Designing a nanobody against a Roadblock/LAMTOR2 domain protein

Our target was a Roadblock/LAMTOR2 domain-containing protein from Methanobacteriaceae.

The target sequence: MRPISEQICEVLEDMQERADIKESYVIRKDGLIFTSSNPHVKNQRIAAMSASLLEIGKKTLEDVGNDDLKRLLITGDKIQIIIMGFSSVALVCSMNSNTNTGMVFLRMKKAVEEIYDIMREAYGSDAI

The starting nanobody, numbered sequentially along its chain: QLQLVESGGGLVQPGGSLRLSCEASGFTFSRAQMAWYRQAPGKQRELVAFISNGGDTKYADSVKGRFTISRDNAKNTVYLQMNSLRPEDTAIYYCAKVYWSEENGVSAYWGKGTPVTVSS

Predicted structure:
Amino acid sequence: MRPISEQICEVLEDMQERADIKESYVIRKDGLIFTSSNPHVKNQRIAAMSASLLEIGKKTLEDVGNDDLKRLLITGDKIQIIIMGFSSVALVCSMNSNTNTGMVFLRMKKAVEEIYDIMREAYGSDAI
Amino acid sequence: QLQLVESGGGLVQPGGSLRLSCEASGFTFSRAQMAWYRQAPGKQRELVAFISNGGDTKYADSVKGRFTISRDNAKNTVYLQMNSLRPEDTAIYYCAKVYWSEENGVSAYWGKGTPVTVSS
Repeated sequence: MRPISEQICEVLEDMQERADIKESYVIRKDGLIFTSSNPHVKNQRIAAMSASLLEIGKKTLEDVGNDDLKRLLITGDKIQIIIMGFSSVALVCSMNSNTNTGMVFLRMKKAVEEIYDIMREAYGSDAI
Repeated sequence: QLQLVESGGGLVQPGGSLRLSCEASGFTFSRAQMAWYRQAPGKQRELVAFISNGGDTKYADSVKGRFTISRDNAKNTVYLQMNSLRPEDTAIYYCAKVYWSEENGVSAYWGKGTPVTVSS
């Protein structure tokens, strides 16, 4: 039987190729890395920072307009990071600043749906 | 179906060279991170060389300067060029697709392995 982490890693790899994404991570909203295509993710810092940013963004939209957070985009001169929360996890993608973010949004949305289905099939609807 | 097939192993004299190949299928190879591991009789499997999807490499200290990992994304193939072979390099060599999981940390899908024997 194939571990769900292996299945999710394949989704991440395909998404990365189709959207020219450099690295991607599925993180738990408590700030731990669930799965990544990068095997050397010893430093949980990106996961912890991403989880904190999601919580701040969520609270901001709730306070300002009673609205739900769809995603975060962090843009620097050299790199961009996009974070999408779904269920109990989030998808974090890093890429060069010149990468087409429209394509990245599309591919991340598709990947989120696939990852959600994998997790739901393995754990059941109640667990996620 | 995810598959890794190693080839190129064999018997070689000390000081000789071998080139191992690993053909991959069933996943997006260009974005996968790949490694060679080896397991000598009675020992645990150990990392030999790693190559990232972007071509960055790392090597075990015992093989630095002698072994070179490379990849050809057009052929879905990872190579290990082994020069200046020593008897202690005798092992079964495994190609691996490596990733991170919560359960195991550094995780791998393994090939079946190709044996290398360095002996007079």

Every structure and every effect on binding that follows was computed rather than measured.

The first design changed the binder from T to S at position 28 and from E to D at position 102, which made it bind worse in the prediction. In CDR1, T28 had rested against the target's E13 and E17, whereas serine, a methyl group smaller, reached only E13. In CDR3, D102 kept the salt bridge to target R28 and the backbone hydrogen bond to target F34. Elsewhere, binder R31 lost its salt bridge to target D20. Either shortening could have been responsible, and the starting sequence remained the current lead.

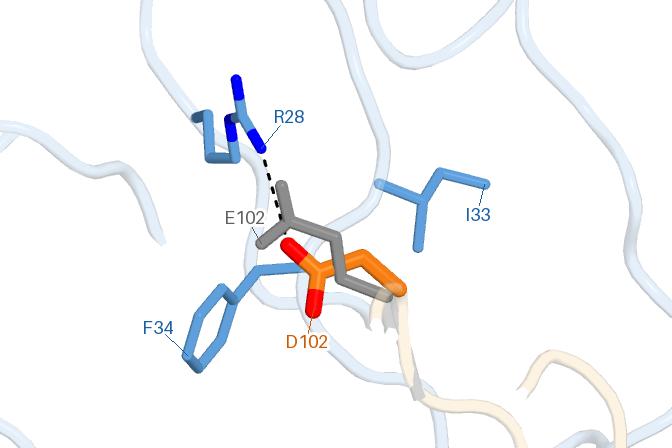
E to D at position 102 is shown near target R28, I33 and F34, with the old side chain gray, the new one orange and the target's residues blue. Each close-up shows one of several predicted models, with close polar atoms joined by dashes; the text counts only contacts that most of the models share.

Mutating Y to L at position 99 and S to T at position 101 greatly weakened predicted binding. The binder's Y99, in CDR3, had lain against S5, E6 and C9 on a target helix and S37 on a nearby loop, while its S101 only grazed the target. The variant could not be placed reliably. Losing the broad aromatic ring seemed the likelier cause, though this pair could not establish that.

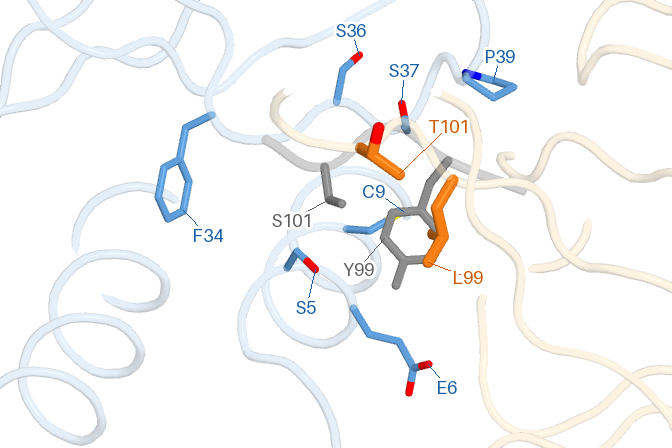
Y to L at position 99 and S to T at position 101 are overlaid on the earlier pose, near target S5, E6, C9 and F34.

When Y to K at position 99 was introduced alone, the computed verdict was severe impairment. No trustworthy complex emerged, and here the loss belonged to that single position. Lysine might have paired with the target's E6, but a thin, flexible, charged chain was apparently no substitute for a flat ring against the helix.

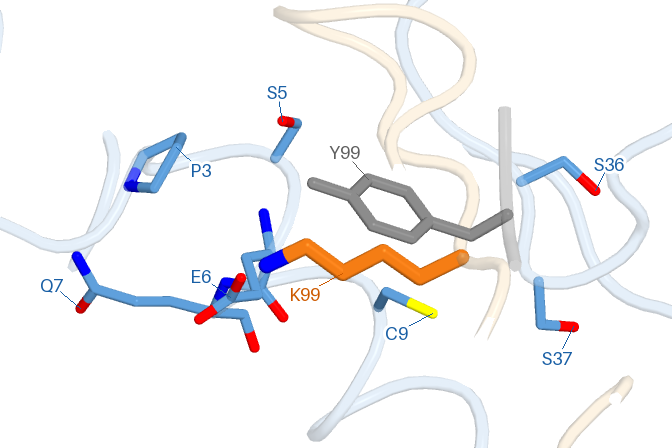
Y to K at position 99 is overlaid on the earlier pose, near target S5, E6, C9 and S37.

The takeaway for Q to T at position 33 with Y to R at position 99 was that predicted binding deteriorated sharply. Q33, in the binder's CDR1, had touched target P39. With no dependable pose we could not inspect the new contacts, but the result echoed lysine's, suggesting again that a positive charge could not replace the ring at 99.

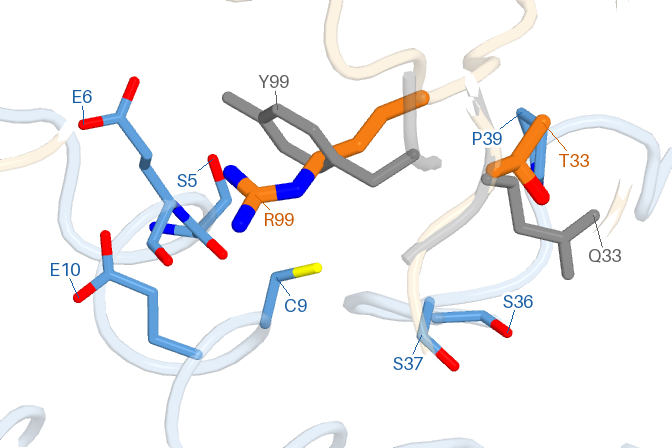
Y to R at position 99 and Q to T at position 33 are overlaid on the earlier pose, near target E6, C9, S37 and P39.

Changing N to D at position 53 and W to M at position 100 made the modelled nanobody bind far worse. N53, in CDR2, had only brushed the target's Q16 and K22. W100 had nestled against the target's I33, P39 and V41 while pairing its backbone with S36. The variant's placement was uncertain, but methionine plausibly filled that hydrophobic patch less well than a rigid ring. The new charge at 53 may also have mattered.

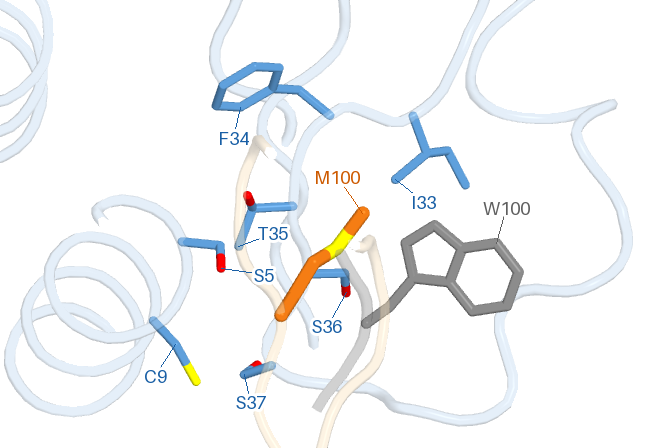
W to M at position 100 is overlaid on the earlier pose, near target I33, F34, T35 and S36.

Mutating V to P at position 98 and V to F at position 106 substantially weakened computed binding. Both CDR3 valines had leaned on target P39, and without them the model found no convincing arrangement. Proline restricts the backbone and phenylalanine needs more room, so either could have distorted the loop.

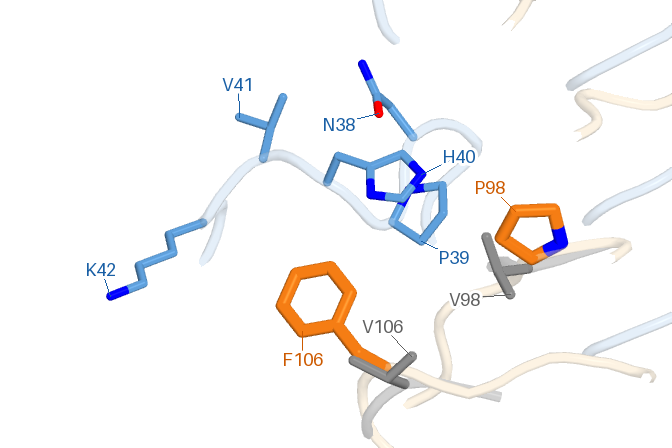
V to P at position 98 and V to F at position 106 appear beside target N38, P39, H40 and V41.

With T to K at position 28 and F to V at position 50, the predicted verdict was heavy impairment. The binder's T28 had met target E13 and E17, and its F50, in CDR2, had covered target P39 and H40. Lysine near glutamates looked chemically reasonable, so suspicion fell on the lost phenyl ring, but there was no reliable structure or single mutation to confirm it.

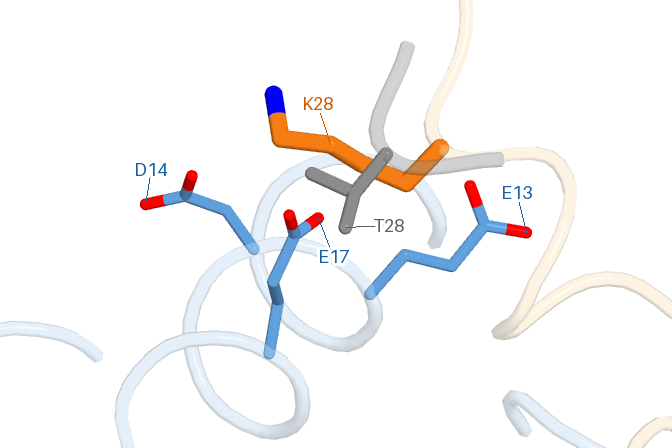
T to K at position 28 appears beside target E13, D14 and E17.

For Y to W at position 99, the takeaway was that predicted binding improved. Tryptophan kept the contacts with target S5, E6, C9 and S37 and added a hydrogen bond to S5. Its indole offers a wider aromatic face and an NH donor, which probably explained the gain. This design became the current lead.

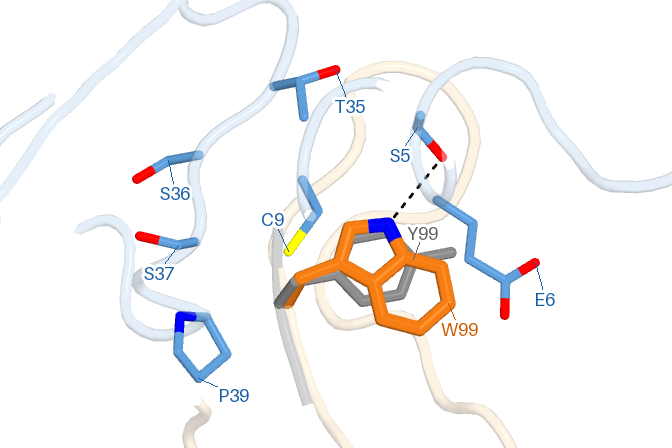
Y to W at position 99 appears among target S5, E6, C9 and S37.

On that background, R to M at position 31 and W to Y at position 100 made the nanobody bind better in the model. M31 still lay along the target's E13, Q16 and E17, although it gave up arginine's salt bridges to E17 and D20 and its hydrogen bond to the I21 backbone. Y100 preserved tryptophan's hydrophobic contacts and backbone pairing, pressed against target S36, and gained a hydrogen bond to target Q44. That bond was an appealing explanation, but the credit could not be divided. Both mutations were carried forward.

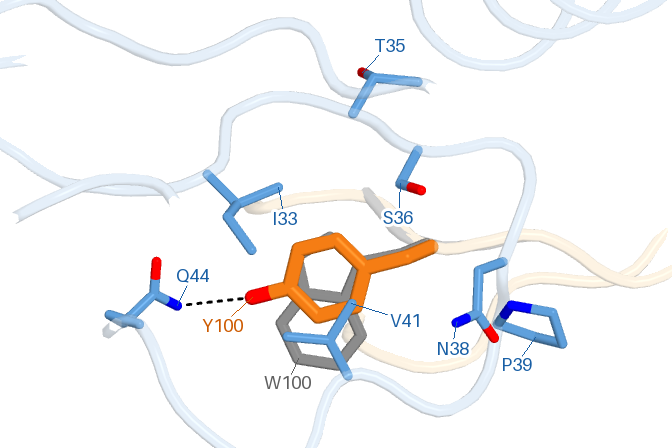
W to Y at position 100 appears among target I33, S36, P39, V41 and Q44.

Mutating Q to Y at position 33 and Y to F at position 109 improved predicted binding. Where glutamine had reached only target P39, tyrosine spread across S37, N38 and P39. Binder position 109, in CDR3, hardly met target E6 before or after. The contacts therefore pointed to better coverage of the target loop by Y33, without excluding a contribution from F109. Both joined the current lead.

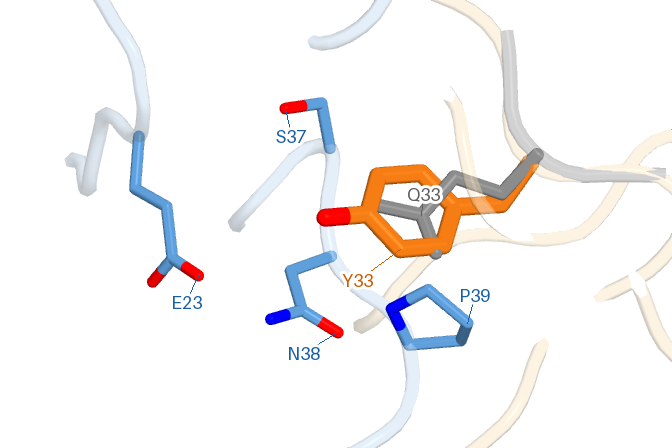
Q to Y at position 33 appears beside target S37, N38 and P39.

When W to V at position 99 was introduced, the computed verdict was a large impairment. Valine touched only target C9, giving up S5, E6 and S37 along with the hydrogen bond. The binder's F109 settled against target P3 and E6, but that did not compensate. Being hydrophobic was evidently not enough at 99 without the size to span helix and loop.

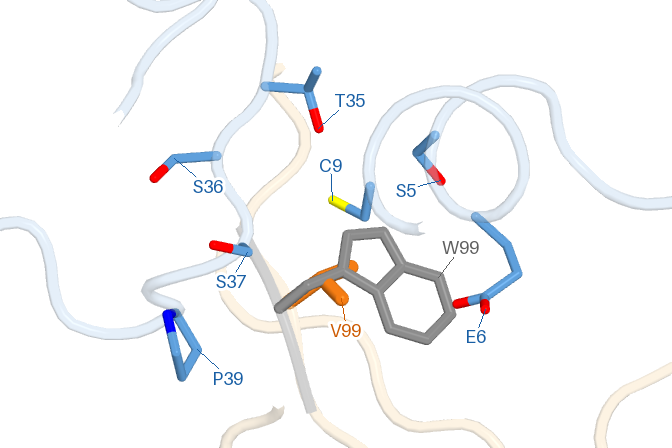
W to V at position 99 appears among target S5, E6, C9 and S37.

The takeaway for Y to Q at position 33 with Y to W at position 100, both returns to the starting residue, was that modelled binding deteriorated. Glutamine retreated to target P39 alone, and tryptophan kept the packing but lost the hydrogen bond to target Q44. Since the binder still carried M31 and F109, this supported the value of the two tyrosines as a pair.

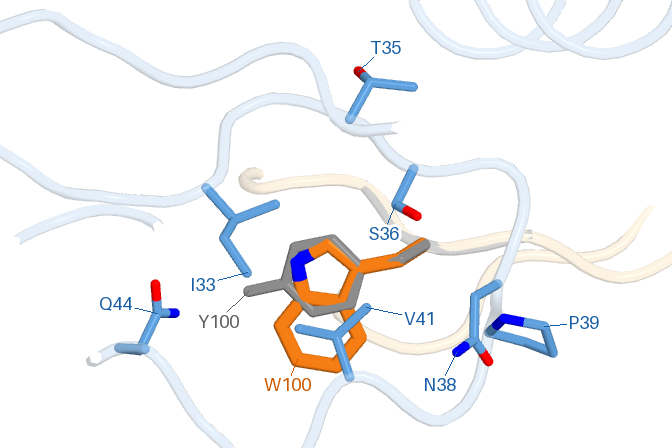
Y to W at position 100 appears among target I33, S36, P39, V41 and Q44.

Changing W to Y at position 99 and Y to S at position 100 made predicted binding far worse. Y99 left target S5 and S37 and formed a hydrogen bond with E10. S100 only skimmed target P39, losing the hydrophobic packing and the bonds to S36 and Q44. Even the salt bridge from binder E102 to target R28 disappeared. Because tyrosine at 99 had been workable earlier, I would infer that the ring at 100 helped hold CDR3 in place.

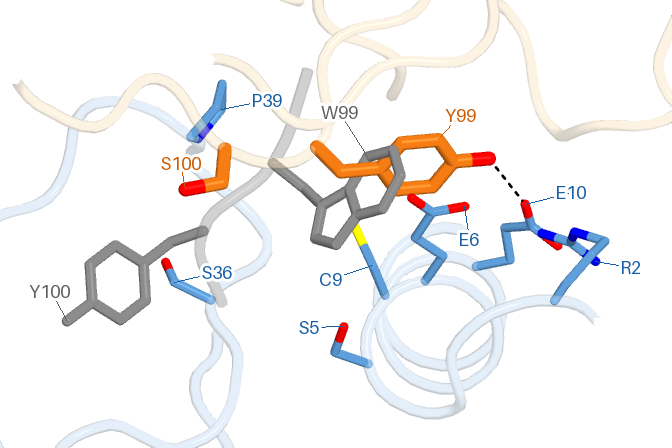
W to Y at position 99 and Y to S at position 100 appear near target E6, C9, E10 and P39.

Mutating Y to R at position 33 and W to R at position 99 drastically weakened computed binding. The rings that had covered target S37 to P39 and the helix around C9 were both gone, and no credible complex remained. Those surfaces probably offered too little to repay the cost of burying charged groups.

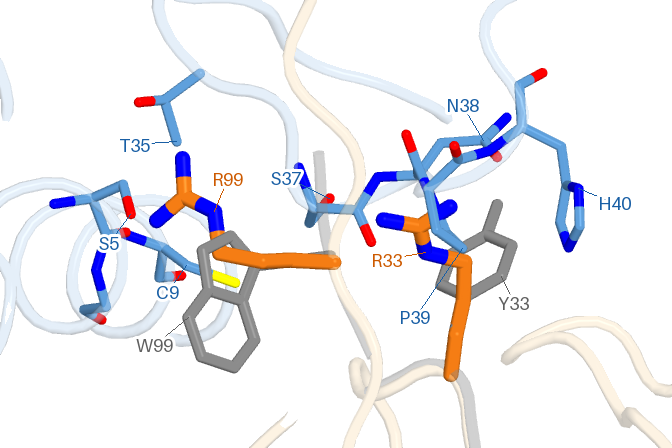
W to R at position 99 and Y to R at position 33 are overlaid on the earlier pose, near target S5, C9, S37 and P39.

With K to I at position 97 alone, the predicted verdict was severe impairment. This lysine, at the base of CDR3, had formed a salt bridge with target E13. Isoleucine cannot make that interaction, and the model no longer settled on a binding position. The charge pair appeared important, although an effect on loop shape was also possible.

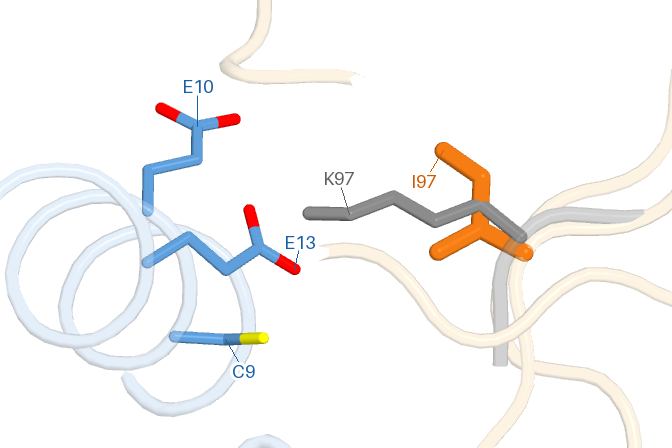
K to I at position 97 is overlaid on the earlier pose, near target C9, E10 and E13.

For Y to L at position 33, the takeaway was that expected binding deteriorated badly. Leucine retained target P39 but lost S37 and N38, and the binder's W99 also lost its contact with target S37. This single mutation suggested that the tyrosine both covered the target loop and helped seat the tryptophan beside it.

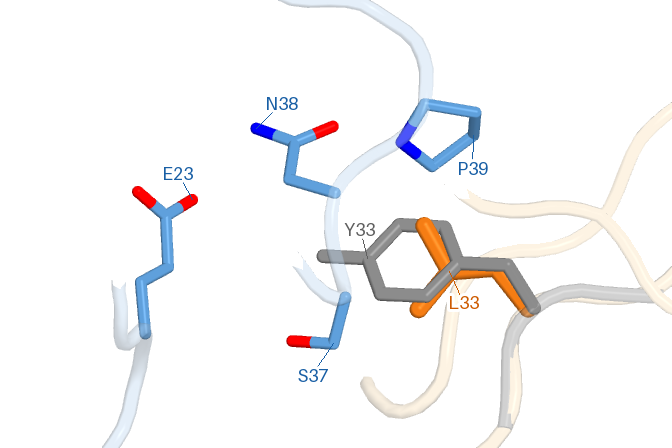
Y to L at position 33 appears beside target S37, N38 and P39.

Changing T to Y at position 28 and A to H at position 32 made the nanobody bind far worse in the prediction. Y28 traded target E13 and E17 for packing and a hydrogen bond with D14. H32 formed a hydrogen bond with target E13, which alanine had scarcely reached. Meanwhile, binder K97 switched its salt bridge from target E13 to E10, binder S30 lost its hydrogen bond to target E17, and framework L2 came away from target E6. The bulkier CDR1 seemed to gain its new bonds by displacing more useful ones.

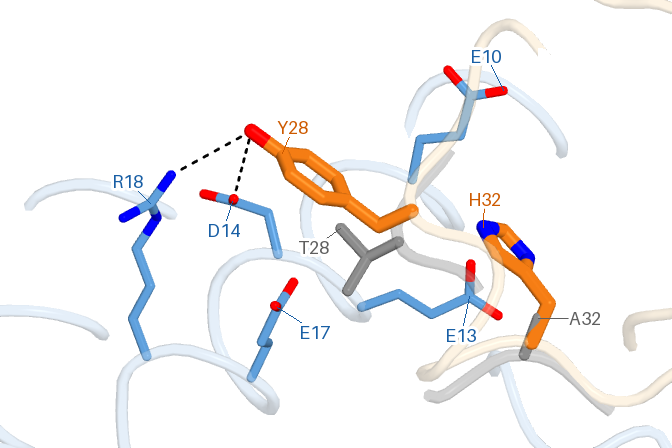
T to Y at position 28 and A to H at position 32 appear beside target E10, E13, D14 and E17.

Mutating Y to N at position 33 and W to Y at position 99 weakened predicted binding. N33 touched target P39 and formed a hydrogen bond with the S37 backbone, but covered less of that loop. Y99 met the same target residues as tryptophan, without the hydrogen bond to S5. The setback was milder than with leucine at 33, perhaps because asparagine's polar contact partly made up for the ring. The current lead stood.

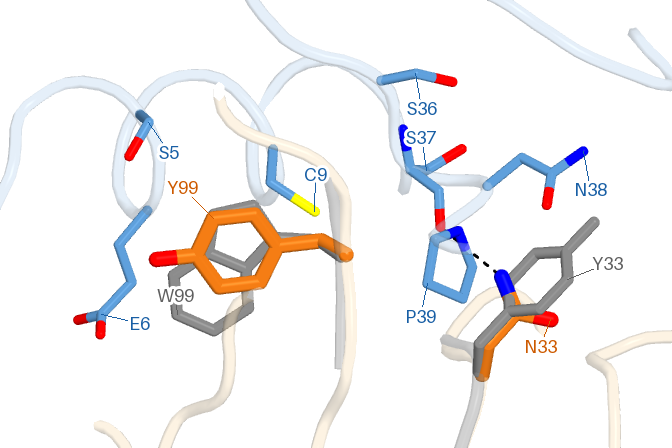
W to Y at position 99 and Y to N at position 33 appear near target S5, C9, S37 and P39.

The best design overall carried R to M at position 31, Q to Y at position 33, Y to W at position 99, W to Y at position 100 and Y to F at position 109. It was predicted to bind far better than the start, with a confidently modelled interface.

Its sequence was: QLQLVESGGGLVQPGGSLRLSCEASGFTFSMAYMAWYRQAPGKQRELVAFISNGGDTKYADSVKGRFTISRDNAKNTVYLQMNSLRPEDTAIYYCAKVWYSEENGVSAFWGKGTPVTVSS

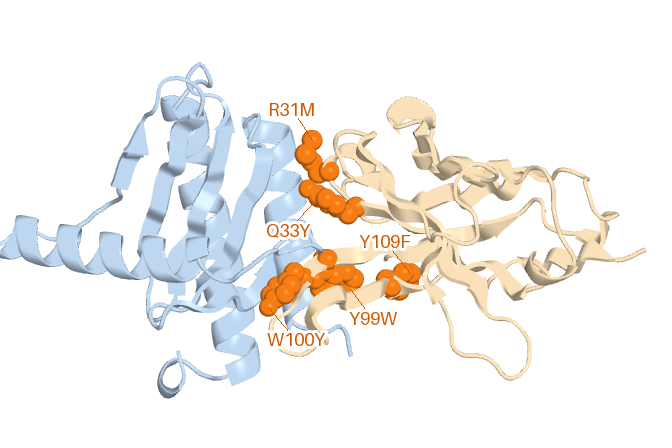
The whole final complex shows the target in pale blue and the binder in pale orange, with side chains that differ from the start as orange spheres.

So what did this target want from a binder? The predictions favored an aromatic core with well-placed polar groups: tryptophan at 99 against the target helix and bonded to S5, tyrosine at 100 over target I33, P39 and V41 and reaching Q44, and tyrosine at 33 along target S37 to P39. They also favored lysine at 97, paired with target E13.

Around that core, where the evidence came from paired mutations, they favored keeping the binder's F50, V98 and V106 around target P39, its E102 beside target R28 and F34, and its compact T28 and A32 against the acidic helix. Methionine served at 31 without any salt bridge. The predictions argued against aliphatic or positively charged replacements for the core rings, a small side chain at 100, and added bulk at 28 and 32, even when that bulk brought new hydrogen bonds.